Shaping a minibinder for a PP2C family phosphatase

The starting design is a 94-residue minibinder aimed at a PP2C family protein-serine/threonine phosphatase from Bacteroidales. All structures and binding changes here come from computer predictions, not lab measurements.

The target, possibly one domain of the full protein: MRIRCFSIEGIFFENEDKCVFDFVDEDTALATLSDGMGGLSLGQEAAEVISSAIRTYIFDNINKIDNKCSLLISALHYADNELHKVSLSNRSNMGAAVAVALVWQSTLFYTWQGNVRLYMYSNGRLNCLSKDHILNIGYGRTALSRCLKGAGLRDDIPSLTHSVNKGDRIFLCSDGFYNSYQSVLSLHSFDDIKSRVVNPEDDASLIGIYC

The starting binder: MLTEDELEEKLSDVRTELFRKMKKEVVEKAKNEEEVEESANKLVEEFREKFREIFKEFDPNKSDEEIDEASDYILDNIKFVAERDGKYNLEKKQ

Backbone model:
Amino acid sequence: MRIRCFSIEGIFFENEDKCVFDFVDEDTALATLSDGMGGLSLGQEAAEVISSAIRTYIFDNINKIDNKCSLLISALHYADNELHKVSLSNRSNMGAAVAVALVWQSTLFYTWQGNVRLYMYSNGRLNCLSKDHILNIGYGRTALSRCLKGAGLRDDIPSLTHSVNKGDRIFLCSDGFYNSYQSVLSLHSFDDIKSRVVNPEDDASLIGIYC
Amino acid sequence: MLTEDELEEKLSDVRTELFRKMKKEVVEKAKNEEEVEESANKLVEEFREKFREIFKEFDPNKSDEEIDEASDYILDNIKFVAERDGKYNLEKKQ
């Protein structure tokens, strides 16, 4: 199993996306994409705190929690609590949208909060696995209806499974990527995908898990 | 000079080899926590140069510090997993 990623800064602002991936064994992998929000680098710090907390929780608990859907839900709660501590210390509002993918024993376990998306490319088709947590606020604008903000999470956290076969590809991406470049996810090579992302308007981030 | 896809392919091969050796020589064989840590460290040092060579091939202009940082990131992660699983396996036998 191979994992590739990139995170390319948008033309106007510092990059507040964070890509993290780790191998838990030869057949088990964890990927987290966080899209940070908050003024003056608070989004960068939020994305970092969330990604680090999710990794730490999963690495410490993957052998102790048999239900991997429950493991992911608990990881999100843990990350939200860690963000709460940091937001109190900074006396500031900060948050992130997030997606988490755990590939374990030929099964994808996945969860998200906000508008970071998960896709699967399988049998020549690209399917979006997530559903954006957004609200229409009028005048053609949207806002996040969910994210990690250190303020607690709703009870109905999506934590889902999908079967994984050899040759399947799993993608996590931020809106800066999928708004302009979603169609290139069908390209065979990750290097070709990356080459298509030139001077993005918003931070464009992608993680690809090649099964 | 490797492409990024070629880099990941080479890293994946060596990473897979190291994970398999950690399972067989550390997790399954260690009799106590000291042996878990010692045997994991031995394998990390055995594999260090293999990862460093791949990163040098990818970007010959990287400094030794940059190459060491990239190699240590992978090695420290695999060491942590082997030590956790080795200790967990010892607890199960009690």

The binder rests its first and third helices on the target. On helix 1, Glu4 and Asp5 form salt bridges with target Arg4, and Glu4 also pairs with target Lys194. Binder Glu8, Ser12 and Arg15 hydrogen-bond to the backbone at the target's N-terminus, while binder Phe19 and Arg20 cover target Phe23 through Glu26. Helix 3 meets target Asp22 through Val24 and a target helix bearing Arg55, Phe59 and Asn63.

Problem: Judge the mutant with phenylalanine in place of Arg20: does predicted binding drop?

Solution: Yes, it drops sharply. Arg20 lies against target Glu26 and forms a salt bridge with it, whereas the mutant cannot be placed reliably on the target. A neutral ring is probably a poor partner for that carboxylate.

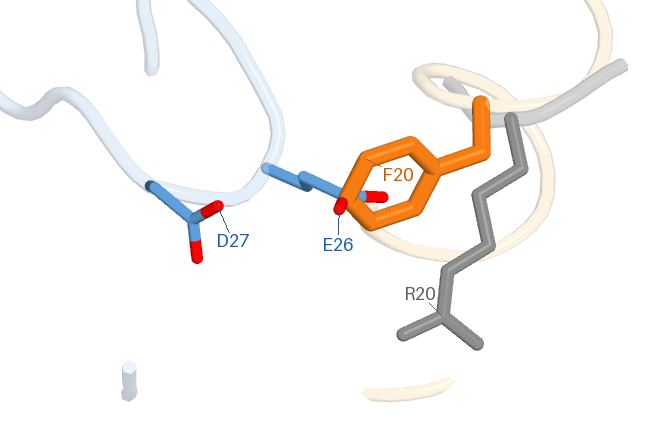
Phenylalanine in place of Arg20, overlaid on the earlier pose near target Glu26 and Asp27, with the old side chain gray, the new one orange and target residues blue. In every panel, a dashed line is a polar contact in that particular model; the description keeps to bonds found in a majority of the models.

Problem: Where does the mutant with asparagine in place of Thr16 stand relative to the best design so far?

Solution: Ahead in predicted binding, so the replacement stays. Thr16, on helix 1, only grazes target Glu26, while asparagine settles against it, perhaps because its polar side chain reaches farther. Meanwhile, binder Phe19 loses contact with Glu26, and binder Glu8 loses its hydrogen bond to the backbone of target Ile3.

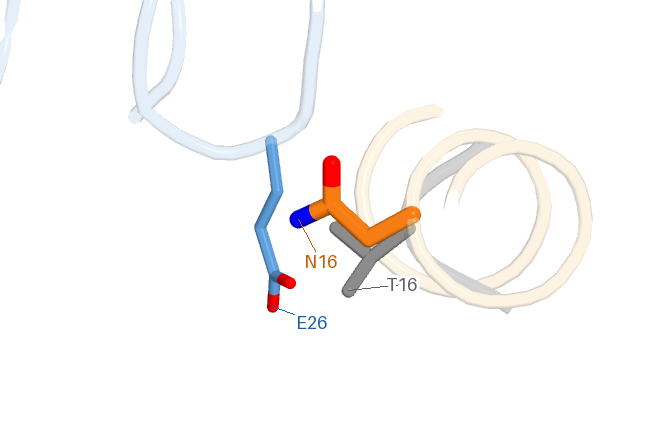
Asparagine in place of Thr16, beside target Glu26.

Problem: Which direction does predicted binding move with lysine in place of Arg20?

Solution: Downward. Lysine still touches target Glu26 but loses the salt bridge, and added contact between binder Asn77 and target Phe59 does not compensate. With phenylalanine also behind, this position seems to favor arginine's broad guanidinium group as well as its charge.

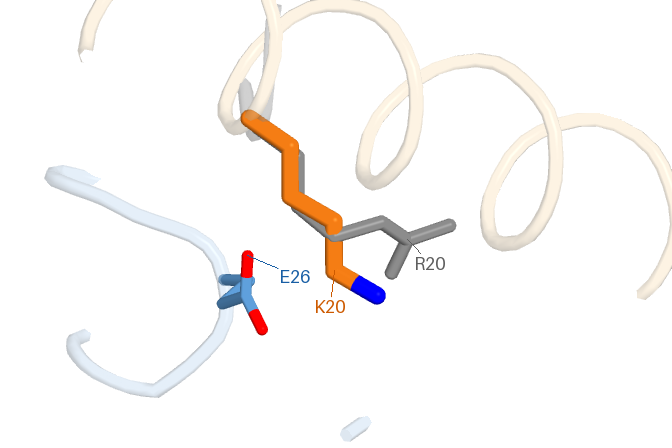
Lysine in place of Arg20, beside target Glu26.

Problem: With valine in place of Ser71 and histidine in place of Asn77, would binding suffer?

Solution: No, it is predicted to improve, and both helix 3 replacements carry forward. Histidine keeps asparagine's hydrogen bonds to target Arg55 and the Phe23 backbone, and adds packing against target Asp22 and Phe59, although binder Val81 leaves target Val24. Position 71 makes no lasting target contact either way. The histidine ring is the likelier contributor, but neither replacement is tested alone.

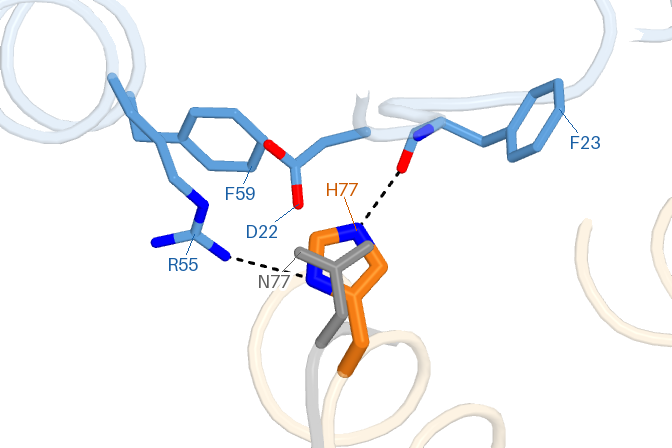
Histidine in place of Asn77, among target Asp22, Phe23, Arg55 and Phe59.

Problem: How does a mutant with leucine in place of Glu4 and alanine in place of Tyr88 stack up against the best design so far?

Solution: Far behind in predicted binding, with no dependable placement. Leucine cannot form Glu4's salt bridges to target Arg4 and Lys194. Tyr88, on helix 3, rests on target Asn63 and hydrogen-bonds to its backbone, and alanine has neither ring nor hydroxyl. Either loss could be responsible.

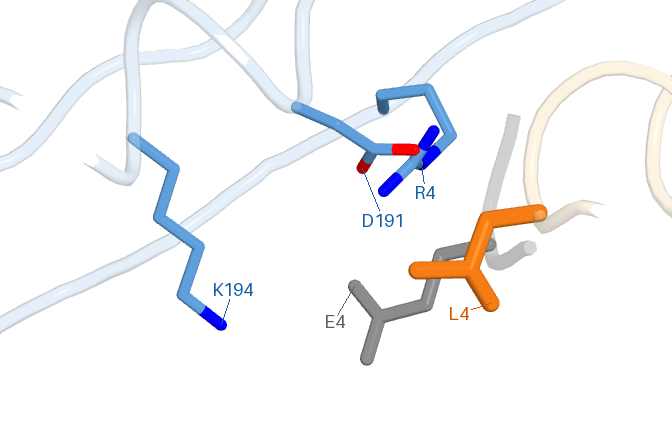
Leucine in place of Glu4, with target Arg4, Asp191 and Lys194.

Problem: Consider methionine in place of Glu8: does predicted binding drop?

Solution: Yes, steeply. Methionine lies against target Arg2 and Arg4 just as glutamate does, but binder Glu4 loses its salt bridge to target Lys194, and binder Asp5 loses its hydrogen bonds with target Asp191. Binder Tyr88 gains contact with target Lys64. A negative charge beside the arginines may help seat this end of helix 1.

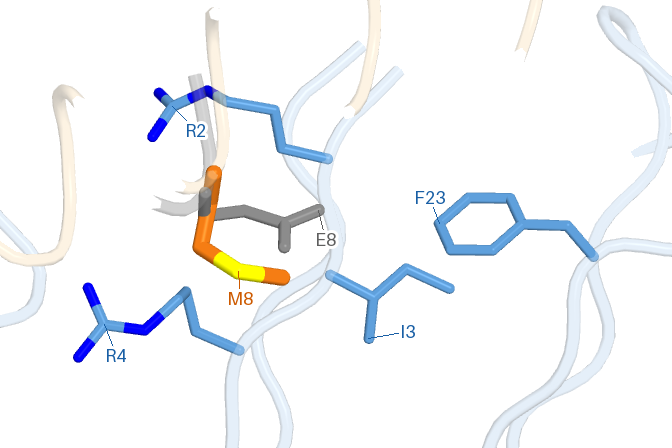
Methionine in place of Glu8, with target Arg2, Ile3, Arg4 and Phe23.

Problem: Where do glutamate in place of His77 and glutamine in place of Asp85 leave the design?

Solution: Far behind the best design so far in predicted binding. The binder adopts a different pose, giving up His77's contacts and Asp85's hydrogen bond to target Asn63. Glu77 instead engages target His133 and Arg146, while Gln85 skims target Ser159 and Leu160. Repulsion from target Asp22 might disfavor glutamate at the original site, though the replacements' effects cannot be separated.

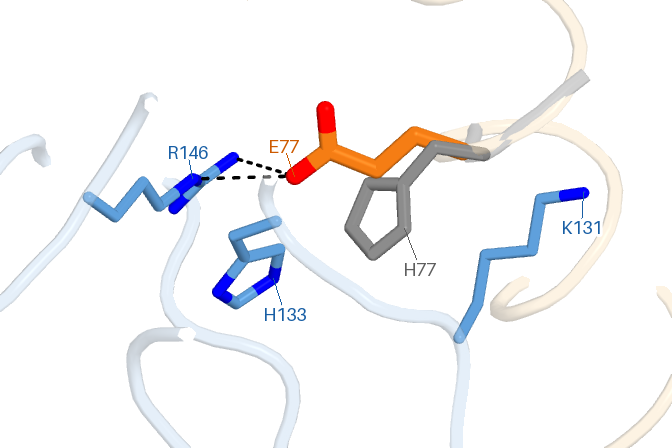
Glutamate in place of His77, near target Lys131, His133 and Arg146, with the old binder overlaid on the new pose.

Problem: Which way does predicted binding move with asparagine in place of Thr3 and tyrosine in place of Arg15?

Solution: A long way down, and no clear binding arrangement emerges. Thr3, in a loop, only brushes target Asp191. Arg15 hydrogen-bonds to the backbone of target Met1 and leans on target Phe23, so it is plausibly the costlier loss.

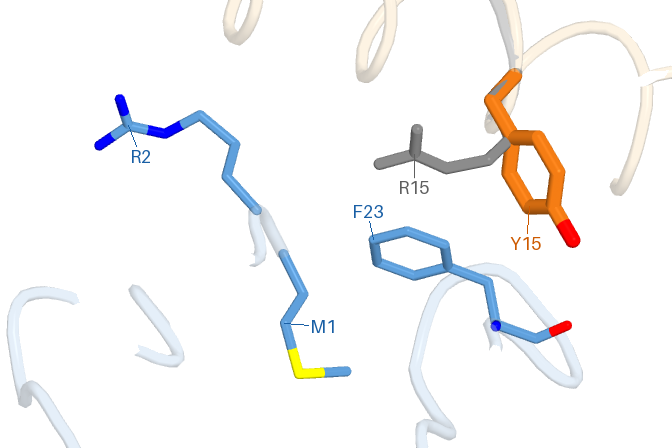
Tyrosine in place of Arg15, overlaid on the earlier pose near target Met1, Arg2 and Phe23.

Problem: With glutamine in place of Glu4, would binding suffer?

Solution: Yes, predicted binding suffers badly. Glutamine touches target Arg4 but forms no salt bridge with it or with target Lys194. Since the side chains are nearly the same size, the negative charge appears to be what matters, even with acidic target Asp191 nearby.

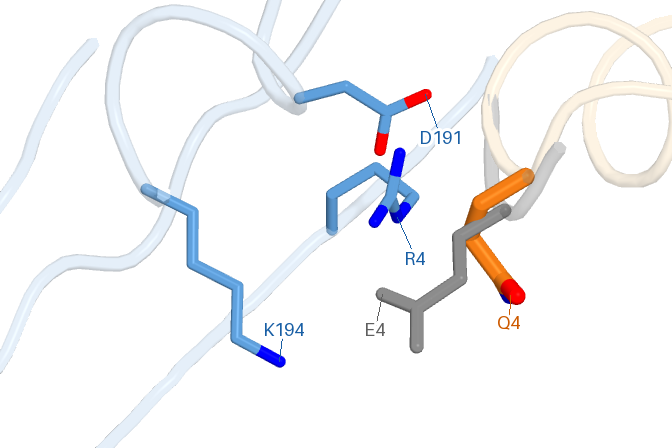
Glutamine in place of Glu4, with target Arg4, Asp191 and Lys194.

Problem: How does a mutant with leucine in place of Arg15 and isoleucine in place of Arg84 compare with the best design so far?

Solution: It is predicted to fall far behind. The arginines' hydrogen bonds to the target backbone, at Met1 and Phe59 respectively, disappear, and the binder sits differently. Leu15 meets target Leu135 and Ile137, while Ile84, on helix 3, meets target Met37, Gly38 and Asn93. Hydrocarbon side chains cannot hydrogen-bond, which may explain the move.

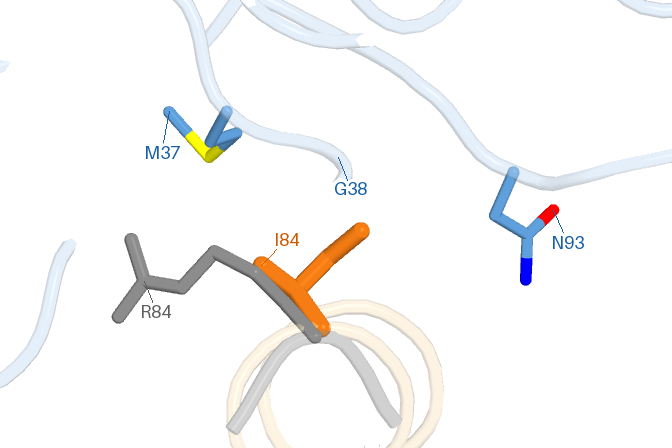
Isoleucine in place of Arg84, near target Met37, Gly38 and Asn93, with the old binder overlaid on the new pose.

Problem: Judge isoleucine in place of Phe80: does predicted binding drop?

Solution: No, it holds about steady, and the replacement is not kept. Phe80, on helix 3, hardly reaches target Phe59, and isoleucine has no stable target contact, while binder Val81 regains target Val24. The ring apparently contributes little.

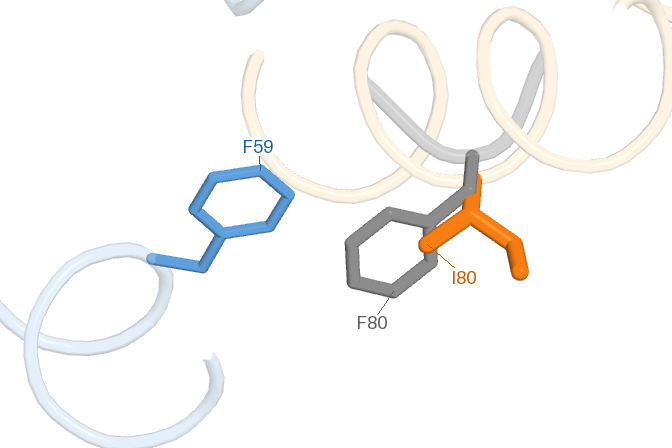
Isoleucine in place of Phe80, with target Phe59.

Problem: Where does a mutant with aspartate in place of Glu4 and phenylalanine in place of Tyr88 stand?

Solution: Far behind the best design so far in predicted binding, with its placement uncertain. Aspartate keeps the charge but may be too short to span target Arg4 and Lys194. Phenylalanine lacks the hydroxyl that bonds to the backbone of target Asn63. Either or both could matter.

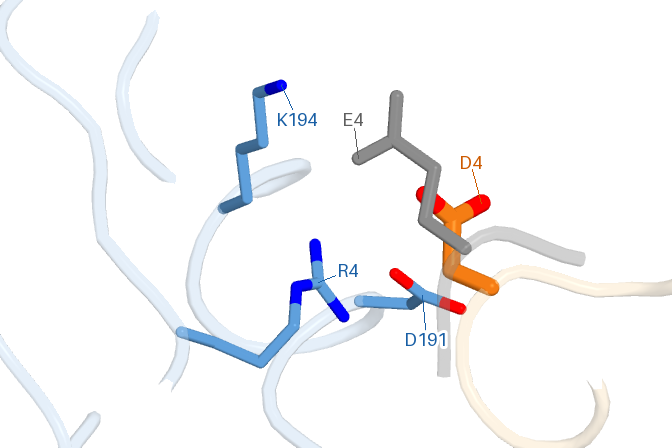
Aspartate in place of Glu4, overlaid on the earlier pose near target Arg4, Asp191 and Lys194.

Problem: Which direction does predicted binding take with glutamine in place of Arg15 and leucine in place of Phe19?

Solution: Sharply downward, with no convincing fit to the target. Glutamine may fall short of Arg15's partners, target Met1 and Phe23, and leucine offers less surface than the ring covering target Phe23, Val24 and Asp25. The share of each is unknown.

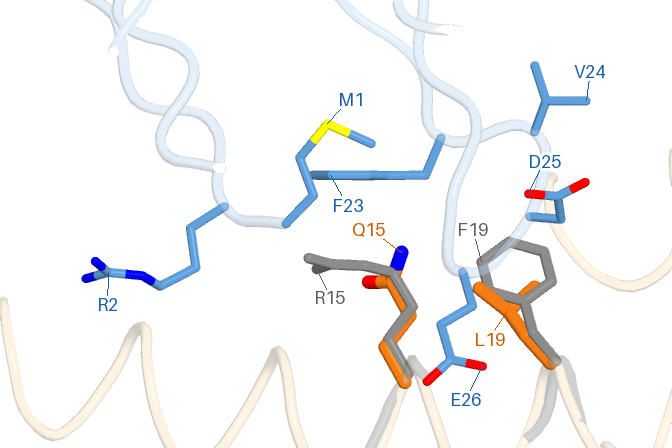
Glutamine in place of Arg15 and leucine in place of Phe19, overlaid on the earlier pose near target Met1, Arg2 and Phe23 through Glu26.

Problem: With alanine in place of Phe80, would binding suffer?

Solution: No, predicted binding improves, and the replacement is kept. Alanine tucks against target Phe59, which phenylalanine only grazes. The hydrogen bond to target Arg55 passes from binder His77 to binder Tyr73, His77 leaves Phe59, and binder Glu8 recovers its bond to the backbone of target Ile3. A methyl group may let helix 3 settle in a way that neither phenylalanine nor isoleucine allows.

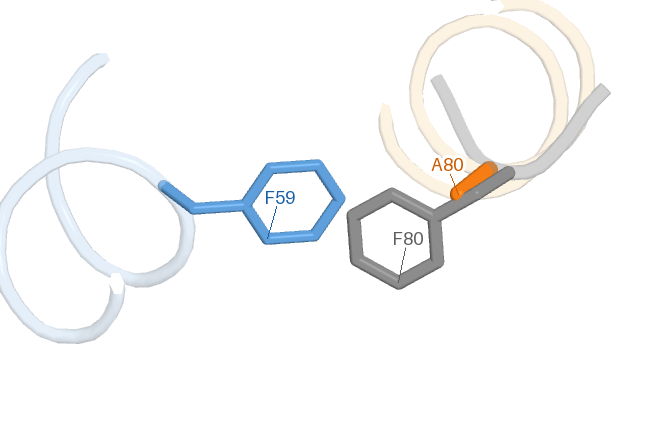
Alanine in place of Phe80, with target Phe59.

Problem: How does alanine in place of Arg15 stack up against the best design so far?

Solution: Far behind in predicted binding, and the mutant finds no well-defined position. Alanine cannot reproduce arginine's bond to the backbone of target Met1 or its reach toward target Phe23. This lone replacement suggests that losing Arg15 could account for the earlier drops involving it.

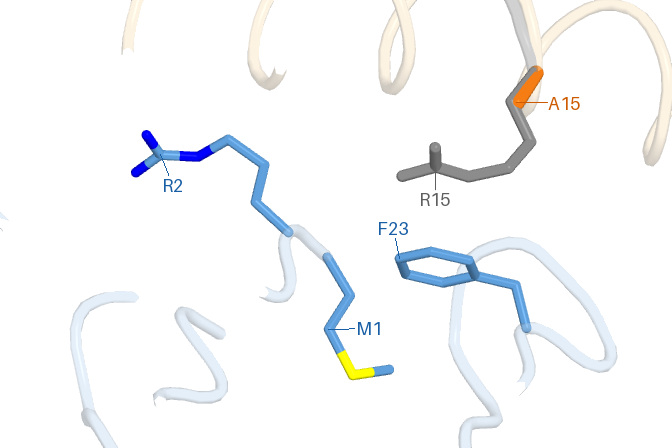
Alanine in place of Arg15, overlaid on the earlier pose near target Met1, Arg2 and Phe23.

Problem: Consider arginine in place of Lys93: does predicted binding drop?

Solution: No, it stays roughly level, and the design keeps lysine. Neither side chain makes sustained target contact from this loop near the binder's C-terminus, which probably explains the indifference.

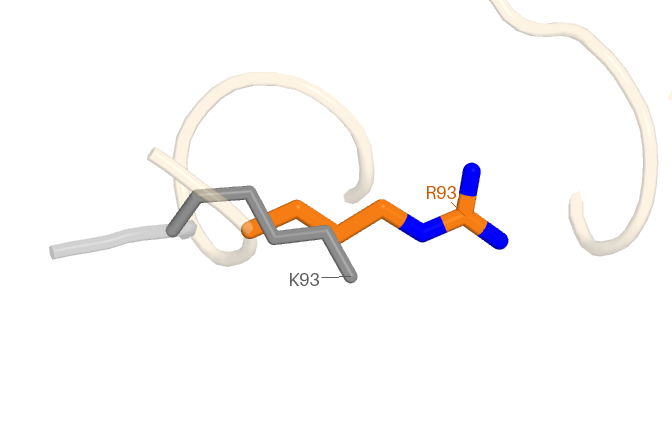
Arginine in place of Lys93, with no target residue close enough to draw.

The best design overall carries asparagine in place of Thr16, valine in place of Ser71, histidine in place of Asn77 and alanine in place of Phe80. Its predicted binding is far better than the starting design's, and its interface is modelled with confidence.

The final binder: MLTEDELEEKLSDVRNELFRKMKKEVVEKAKNEEEVEESANKLVEEFREKFREIFKEFDPNKSDEEIDEAVDYILDHIKAVAERDGKYNLEKKQ

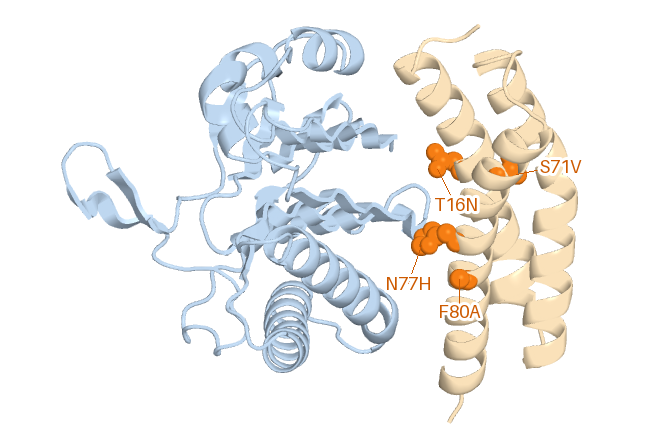
The whole final complex, with the target pale blue, the binder pale orange and the side chains that differ from the start as orange spheres.

The predictions favor a binder whose first helix matches the target's charges: glutamates at positions 4 and 8 facing target Arg2, Arg4 and Lys194, and arginine at 20 facing target Glu26. They also favor arginine at 15, reaching target Met1 and Phe23, and asparagine at 16 beside Glu26. On helix 3, they prefer a small side chain at 80 against target Phe59. Binder His77, Phe19, Arg84, Asp85 and Tyr88 look worth keeping for their packing or hydrogen bonds, though their evidence comes only from paired replacements. The changes to avoid are neutralizing those glutamates and giving up Arg15 or Arg20, since even glutamine at 4 or lysine at 20 lowers predicted binding.